Fitting a helical minibinder to ATP synthase subunit F

This site on ATP synthase subunit F from Bacillota posed a problem of shape and polarity. Methionine, isoleucine, leucine and valine side chains from its helices and strands formed a broad greasy surface, interspersed with a few polar groups. A binder had to cover that surface without crowding it or stranding polar atoms away from water.

Target sequence: MKMYLISDNIDTQIGMRLVGIDGCVAHDSETITAEIKKAVNDPELGILIFTEKAAAMVKEYLNHLKITLHTPLIIEIPDRHGSRDIANSINNMVQESIGLKL

The starting design was a 70-residue minibinder: SSRYARVAEEARSGSPASLARAVREVARELGLDEETTEQLVRVFLFLYVQLDGRISERLVERIFEAVARN

The predicted pose of the binder on its target:
């Protein structure tokens, strides 16, 4: 099972990549739509993640897909910045959660 | 269900470590492999940061259902 991010901004894409989630940056509805079409044709993709701004650019199409598709699960996240701090926090949380530091 | 509710509760009021442990417990109950389990832990910790711990039980359920079906 794979996960993929479509982001309107580089900061979110970098943060996700640093925690092991692949993705792209797209700035217009045409590019986002092309990425969606590739994603829904990938049988290994279980979760497709959008920043809120990216989702807004294709809102009608995305709402249709949420109703008609069983997979992938479509998730929207807030646009947040400070990707290095976010990625460092997540990596530290993962390390703590496996008990190697405690 | 109570297992998805436990994940949402740990996101809201627990620690990152307790959230990750709850995610791993549910993944084990569902028979998910280690690679998938650790990817889910990273996703939930990412959502924990991005949503300030406001991860609903419904969202937890949808994530696990999508993964278990694949």
């Amino acid at each position: 099972m794979k996960m993929y991010l479509i982001s309107d901004n580089i900061d979110t894409q970098i943060g996700m990549r640093l925690v092991g989630i692949d993705g792209c940056v797209a700035h217009d509805s045409e590019t986002i739509t092309a990425e969606i079409k590739k994603a829904v044709n990938d049988p290994e993709l279980g979760i497709l993640i959008f920043t809120e701004k990216a989702a807004a650019m294709v809102k009608e199409y995305l709402n249709h897909l949420k109703i008609t598709l069983h997979t992938p699960l479509i998730i929207e996240i807030p646009d947040r910045h400070g990707s290095r701090d976010i990625a460092n926090s997540i990596n530290n949380m993962v390390q703590e959660s496996i008990g190697l530091k405690l | 269900s109570s297992r998805y509710a436990r994940v949402a509760e740990e996101a809201r009021s627990g620690s990152p470590a307790s959230l990750a442990r709850a995610v791993r417990e549910v993944a084990r109950e569902l028979g998910l492999d280690e690679e998938t389990t650790e990817q889910l832990v990273r996703v939930f910790l990412f959502l924990y940061v991005q949503l300030d711990g406001r991860i609903s039980e419904r969202l937890v359920e949808r994530i696990f259902e999508a993964v278990a079906r694949n």

The binder's third helix lay against target M3, M16, I77, I90 and M93, its fourth against target M1, I47 and L73, and its second near target M93 and S97. All structures were models, and every effect on binding came from a computed interface score rather than an experiment. Each mutant was compared with the parent, the best design up to that point.

Q39M/L40M ranked level with the parent. Neither third-helix position had touched the target consistently. Afterwards binder M39 reached target M1, while binder M40 still had no lasting partner.

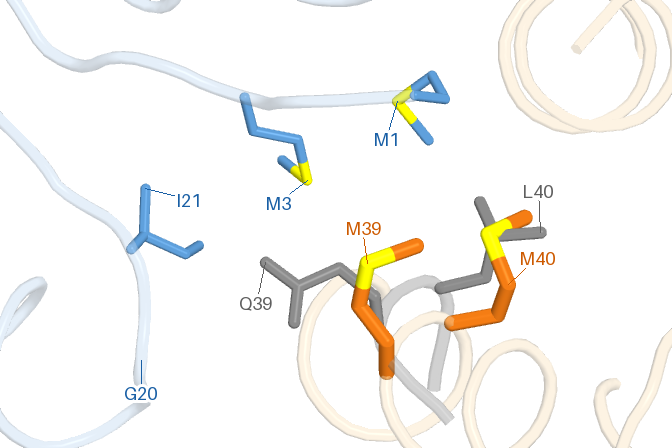
Q39M/L40M is shown near target M1, M3 and I21, with old side chains gray, new ones orange and target residues blue. The close-ups each come from a single predicted structure, whose polar contacts are dashed; the description keeps to bonds found in a majority of the models.

I63L/N70Q left predicted affinity essentially unchanged. In the fourth helix, leucine met target I47 and L73 just as isoleucine had, and the longer terminal amide still lay against target M1. Both swaps preserved chemistry and partners.

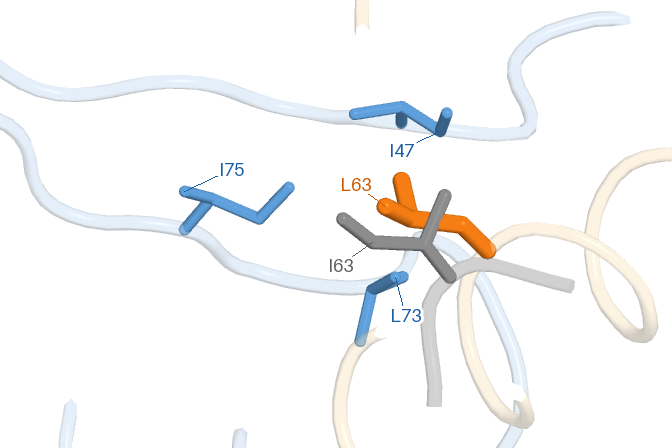
I63L is shown with target I47, L73 and I75.

Q50F/N70Q also tied with the parent. Binder Q50, late in the third helix, had contacted only target R80. Phenylalanine kept the backbone hydrogen bond to that arginine and added target I77 and I86, while binder Q70 drifted from target M1.

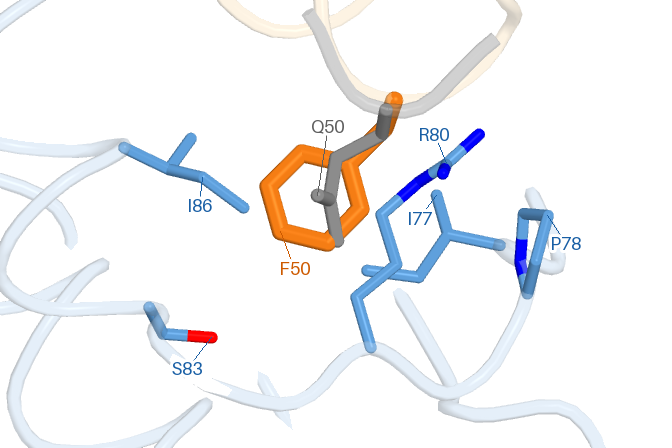
Q50F is shown with target I77, R80 and I86.

L45N had a neutral predicted effect. This third-helix leucine had rested on target M93 and V94; asparagine gave up V94 and hydrogen-bonded to target S97. Binder R42 and F46 gained target V19 as other hydrogen bonds disappeared, so gains and losses may have cancelled.

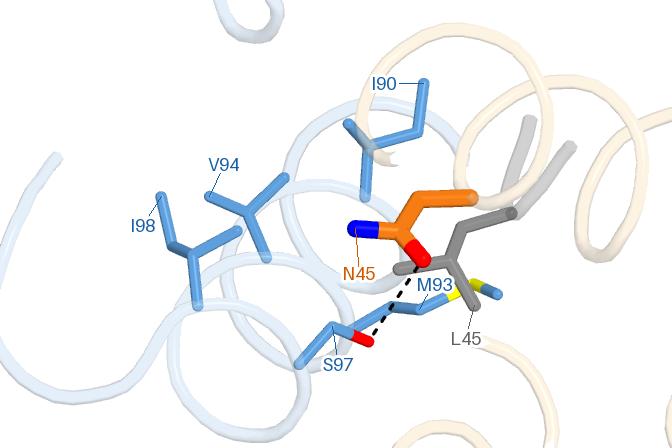
L45N is shown with target M93, V94 and S97.

Y48S/Q50M ranked far higher and became the parent. In the third helix, serine only grazed target M93, where tyrosine had rested, and methionine extended from target R80 to I77 and I86. Binder P16 gained target E96 and S97, and binder R42 gained target V19, although binder R24 and R42 lost hydrogen bonds. The binder may have settled into a better hydrophobic fit. Neither mutation was tested alone, and phenylalanine at 50 had reached the same partners without a gain, so the credit belonged to the pair.

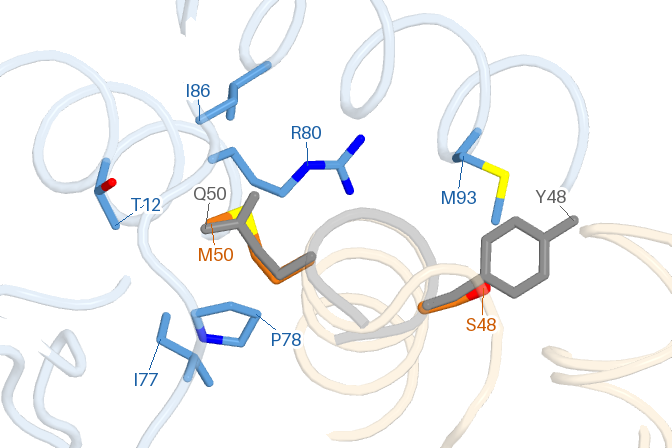
Y48S/Q50M is shown with target I77, R80, I86 and M93.

L45N, repeated on this parent, ranked lower. Leucine now spanned target M93, V94 and S97, and asparagine again traded V94 for a hydrogen bond to S97. This time no contacts appeared elsewhere, which may explain why a previously harmless swap carried a cost.

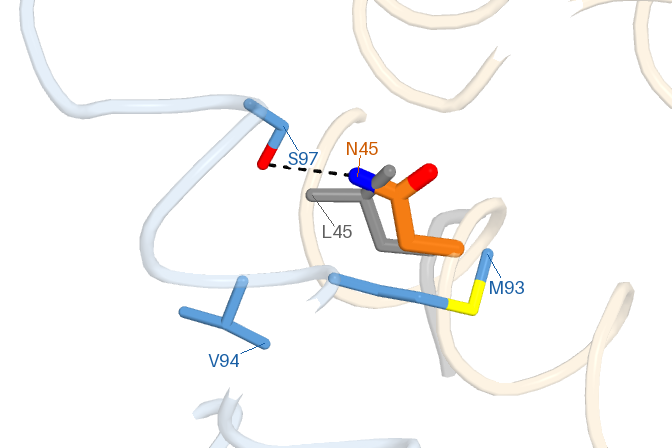
L45N is shown beside target M93, V94 and S97.

A66R was expected to reduce affinity sharply. The fourth-helix alanine had nestled against target I47 and L73, and arginine retained only L73. A long, charged side chain probably suited this close, nonpolar spot poorly.

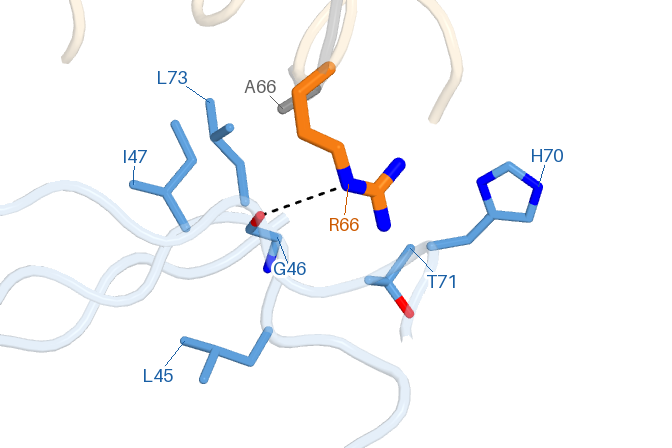
A66R is shown with target G46, I47 and L73.

A17V/L45I was inferior by the score. In the second helix, alanine had touched target S97, whereas valine merely brushed target E96. Binder I45 held target M93 and V94 but not S97, which binder P16 also lost. Branching near the backbone may have disturbed this patch, though the two mutations were not separated.

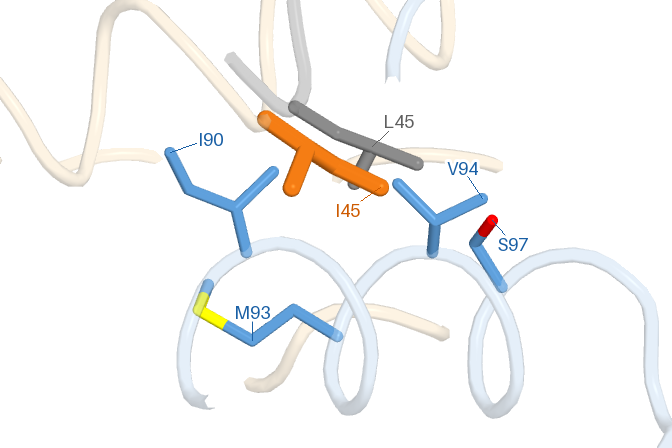
L45I is shown with target M93, V94 and S97.

R62L ranked about the same as the parent. Arginine and leucine both leaned on target L73 from the fourth helix, suggesting that the contact relied on side-chain carbons rather than charge.

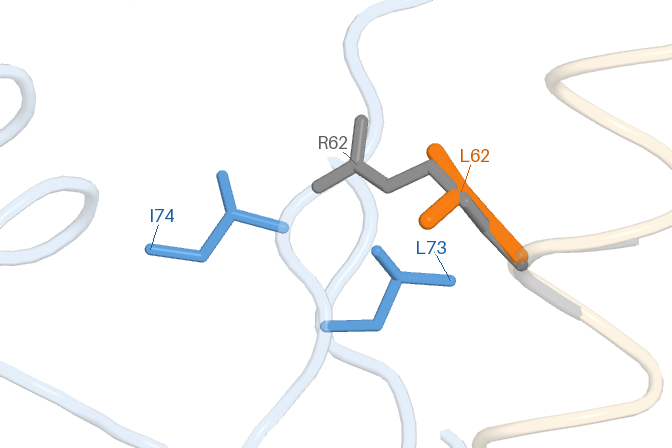
R62L is shown with target L73 and I74.

For F46W, the predicted effect was strongly negative. In the middle of the third helix, phenylalanine had fitted among target G15, M16, V19, I77 and I90. Tryptophan gained I86 but lost V19 and I77, and binder P16 and L45 parted from target S97. The larger ring apparently displaced its neighbors.

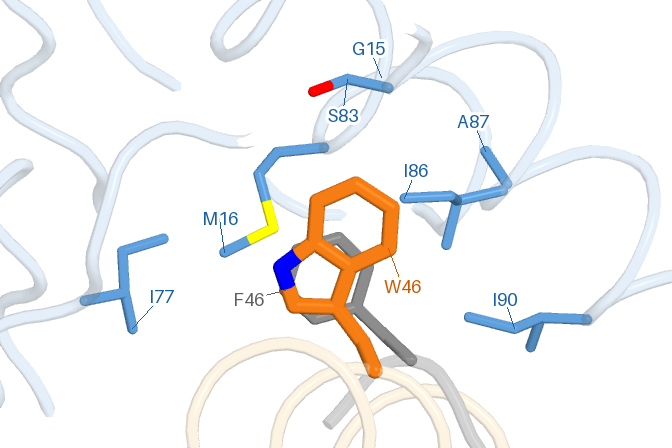
F46W is shown with target G15, M16, I77, I86 and I90.

L40W/R62L ranked much worse. Binder L62 kept target L73, and tryptophan pressed against target M3, which the leucine at 40 had only skimmed. Binder F46, M50 and A66 lost target I77, I86 and L73, respectively. Since R62L alone had been neutral, the tryptophan was the likely cause, perhaps acting as a wedge.

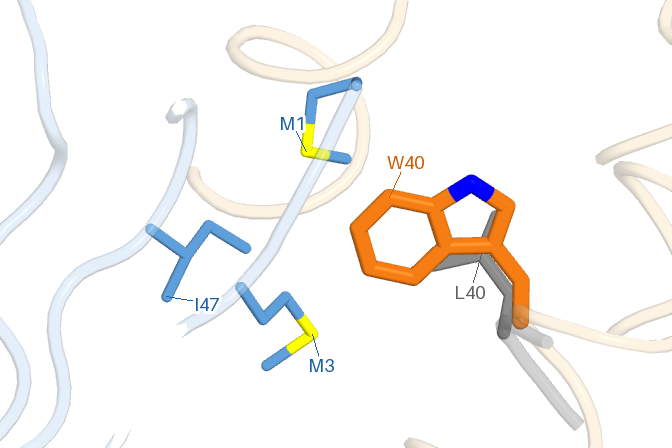
L40W is shown with target M1, M3 and I47.

N70V was expected to reduce affinity. The terminal asparagine had touched target M1, but valine found no stable partner, and binder R69 let go of target H70. Glutamine had lost M1 in an earlier mutant without penalty, so losing the polar amide may have mattered more than losing that contact.

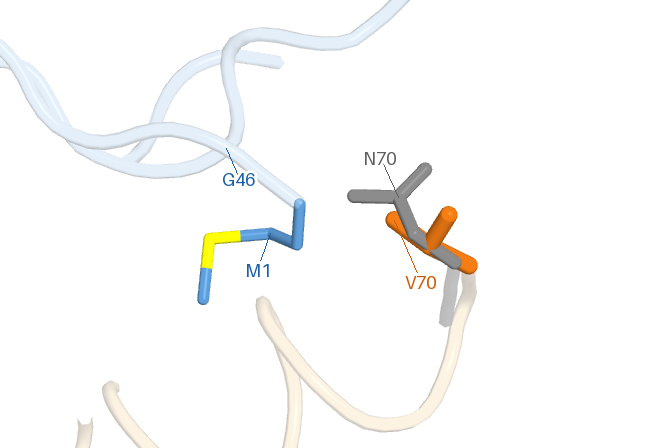
N70V is shown with target M1 and G46.

R69L/N70I likewise ranked lower. At the end of the fourth helix, leucine abandoned the arginine's contact with target H70, while binder I70 moved from target M1 to G46. This fitted a preference for a polar terminus, although either mutation could have contributed.

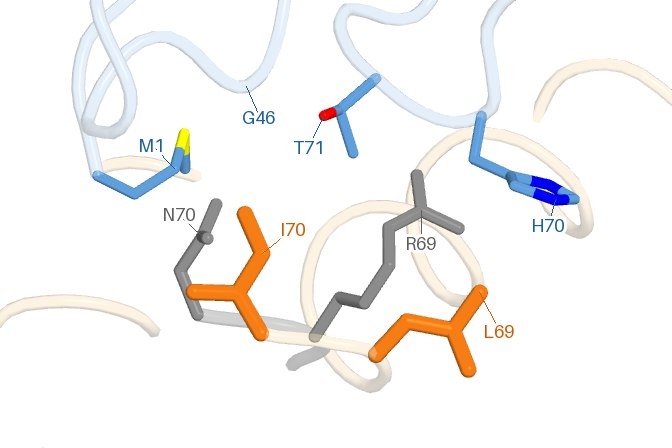
R69L/N70I is shown with target M1, G46, H70 and T71.

L51M was superior by the score and was carried forward. Both residues touched target P78 from the end of the third helix, so the contacts did not explain the gain. Unbranched, flexible methionine may simply have followed the proline ring more closely.

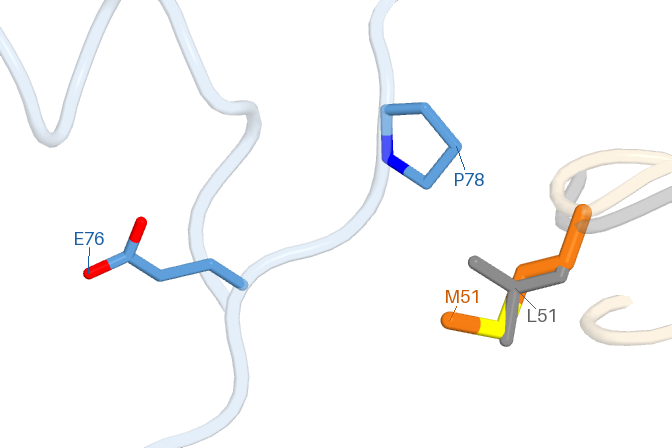
L51M is shown with target E76 and P78.

V43L was expected to enhance affinity, and this mutant became the parent. Valine and leucine both contacted target M3 and I21 from the third helix. The extra carbon plausibly filled the space better, even though binder I63 lost target I75 and binder A66 lost target I47.

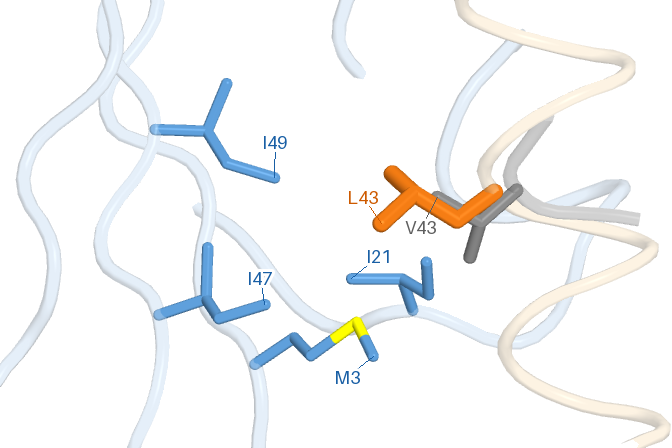
V43L is shown with target M3, I21, I47 and I49.

F46W, made on this parent, ranked far lower. Tryptophan kept target V19 this time and reached S83 and A87, but again lost I77. Binder P16 left target E96 and S97, and binder L45 left target V94. Similar disruption in two backgrounds suggested a pocket sized for phenylalanine.

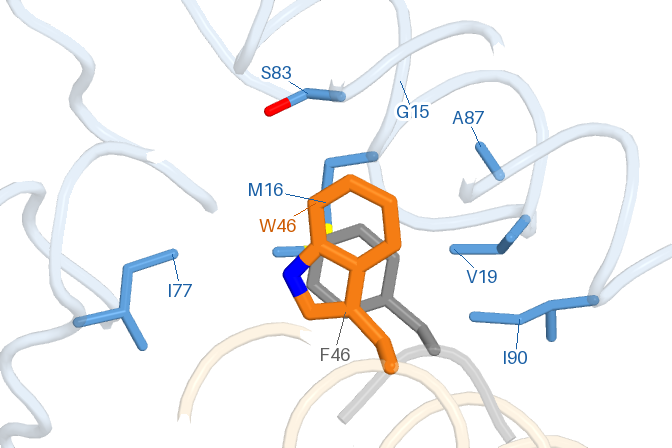
F46W is shown with target M16, V19, I77, S83, A87 and I90.

A66V made no appreciable difference to the ranking. Valine kept the alanine's contact with target L73 and added G46. The position evidently had room for a small nonpolar increase, in contrast to arginine.

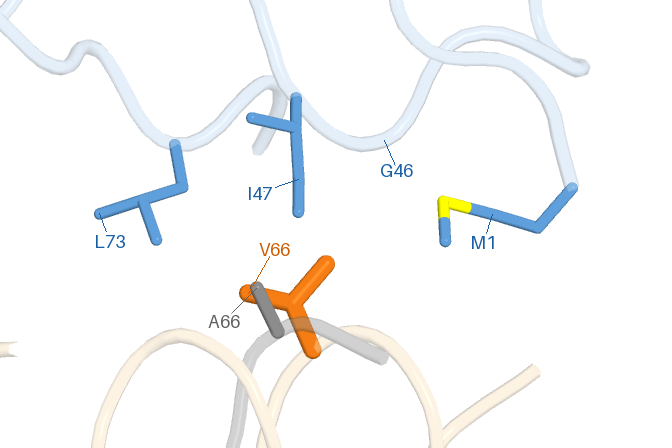
A66V is shown with target G46, I47 and L73.

R69W scored on a par with the parent. Arginine had only skirted target H70 and T71, whereas tryptophan lay against H70 and hydrogen-bonded to it. Such contacts at the rim, probably competing with water, brought no predicted benefit.

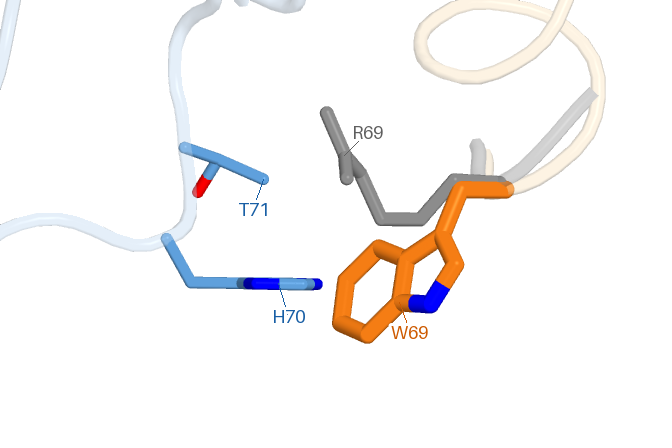
R69W is shown with target H70 and T71.

For P16M, the predicted effect was negative. The second-helix proline had touched target M93, E96 and S97, and methionine kept only M93. Binder L45 also lost target V94 and S97, suggesting that the compact ring helped the two binder helices sit close to this target helix.

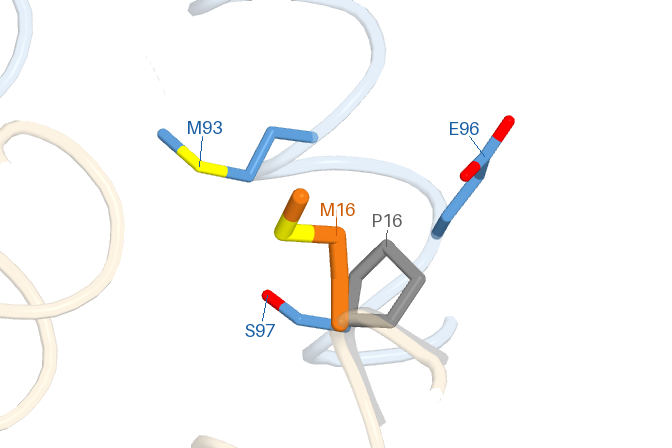
P16M is shown with target M93, E96 and S97.

The best design overall was V43L/Y48S/Q50M/L51M, with all its mutations in the third helix. It ranked far higher than the start and had a confidently predicted interface: SSRYARVAEEARSGSPASLARAVREVARELGLDEETTEQLVRLFLFLSVMMDGRISERLVERIFEAVARN

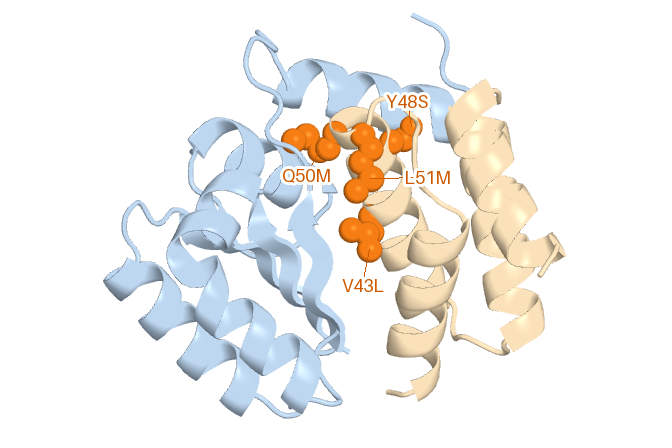
The final complex is shown with the target pale blue, the binder pale orange and the mutated side chains as orange spheres.

Taken together, the predictions favored a third helix with closely sized nonpolar side chains. Binder F46 occupied the center, among target G15, M16, V19, I77 and I90. Around it, the preferred binder residues were L43 against target M3 and I21, L45 against target V94 and S97, and M51 against target I77 and P78. Binder M50, facing target I77, R80 and I86, was favored in combination with the small S48, while the untested V49 covered target S89, I90 and M93.

On the flanks, the predictions favored proline at binder position 16, alanine or valine at 66 and a polar amide at 70, with more latitude at 62 and 69. They argued against tryptophan at 46 and probably 40, arginine at 66, methionine at 16, asparagine at 45 in the improved interface, and branched hydrophobic residues at 70. In these models, side chains that fitted without displacing their neighbors did better than added bulk or extra hydrogen bonds.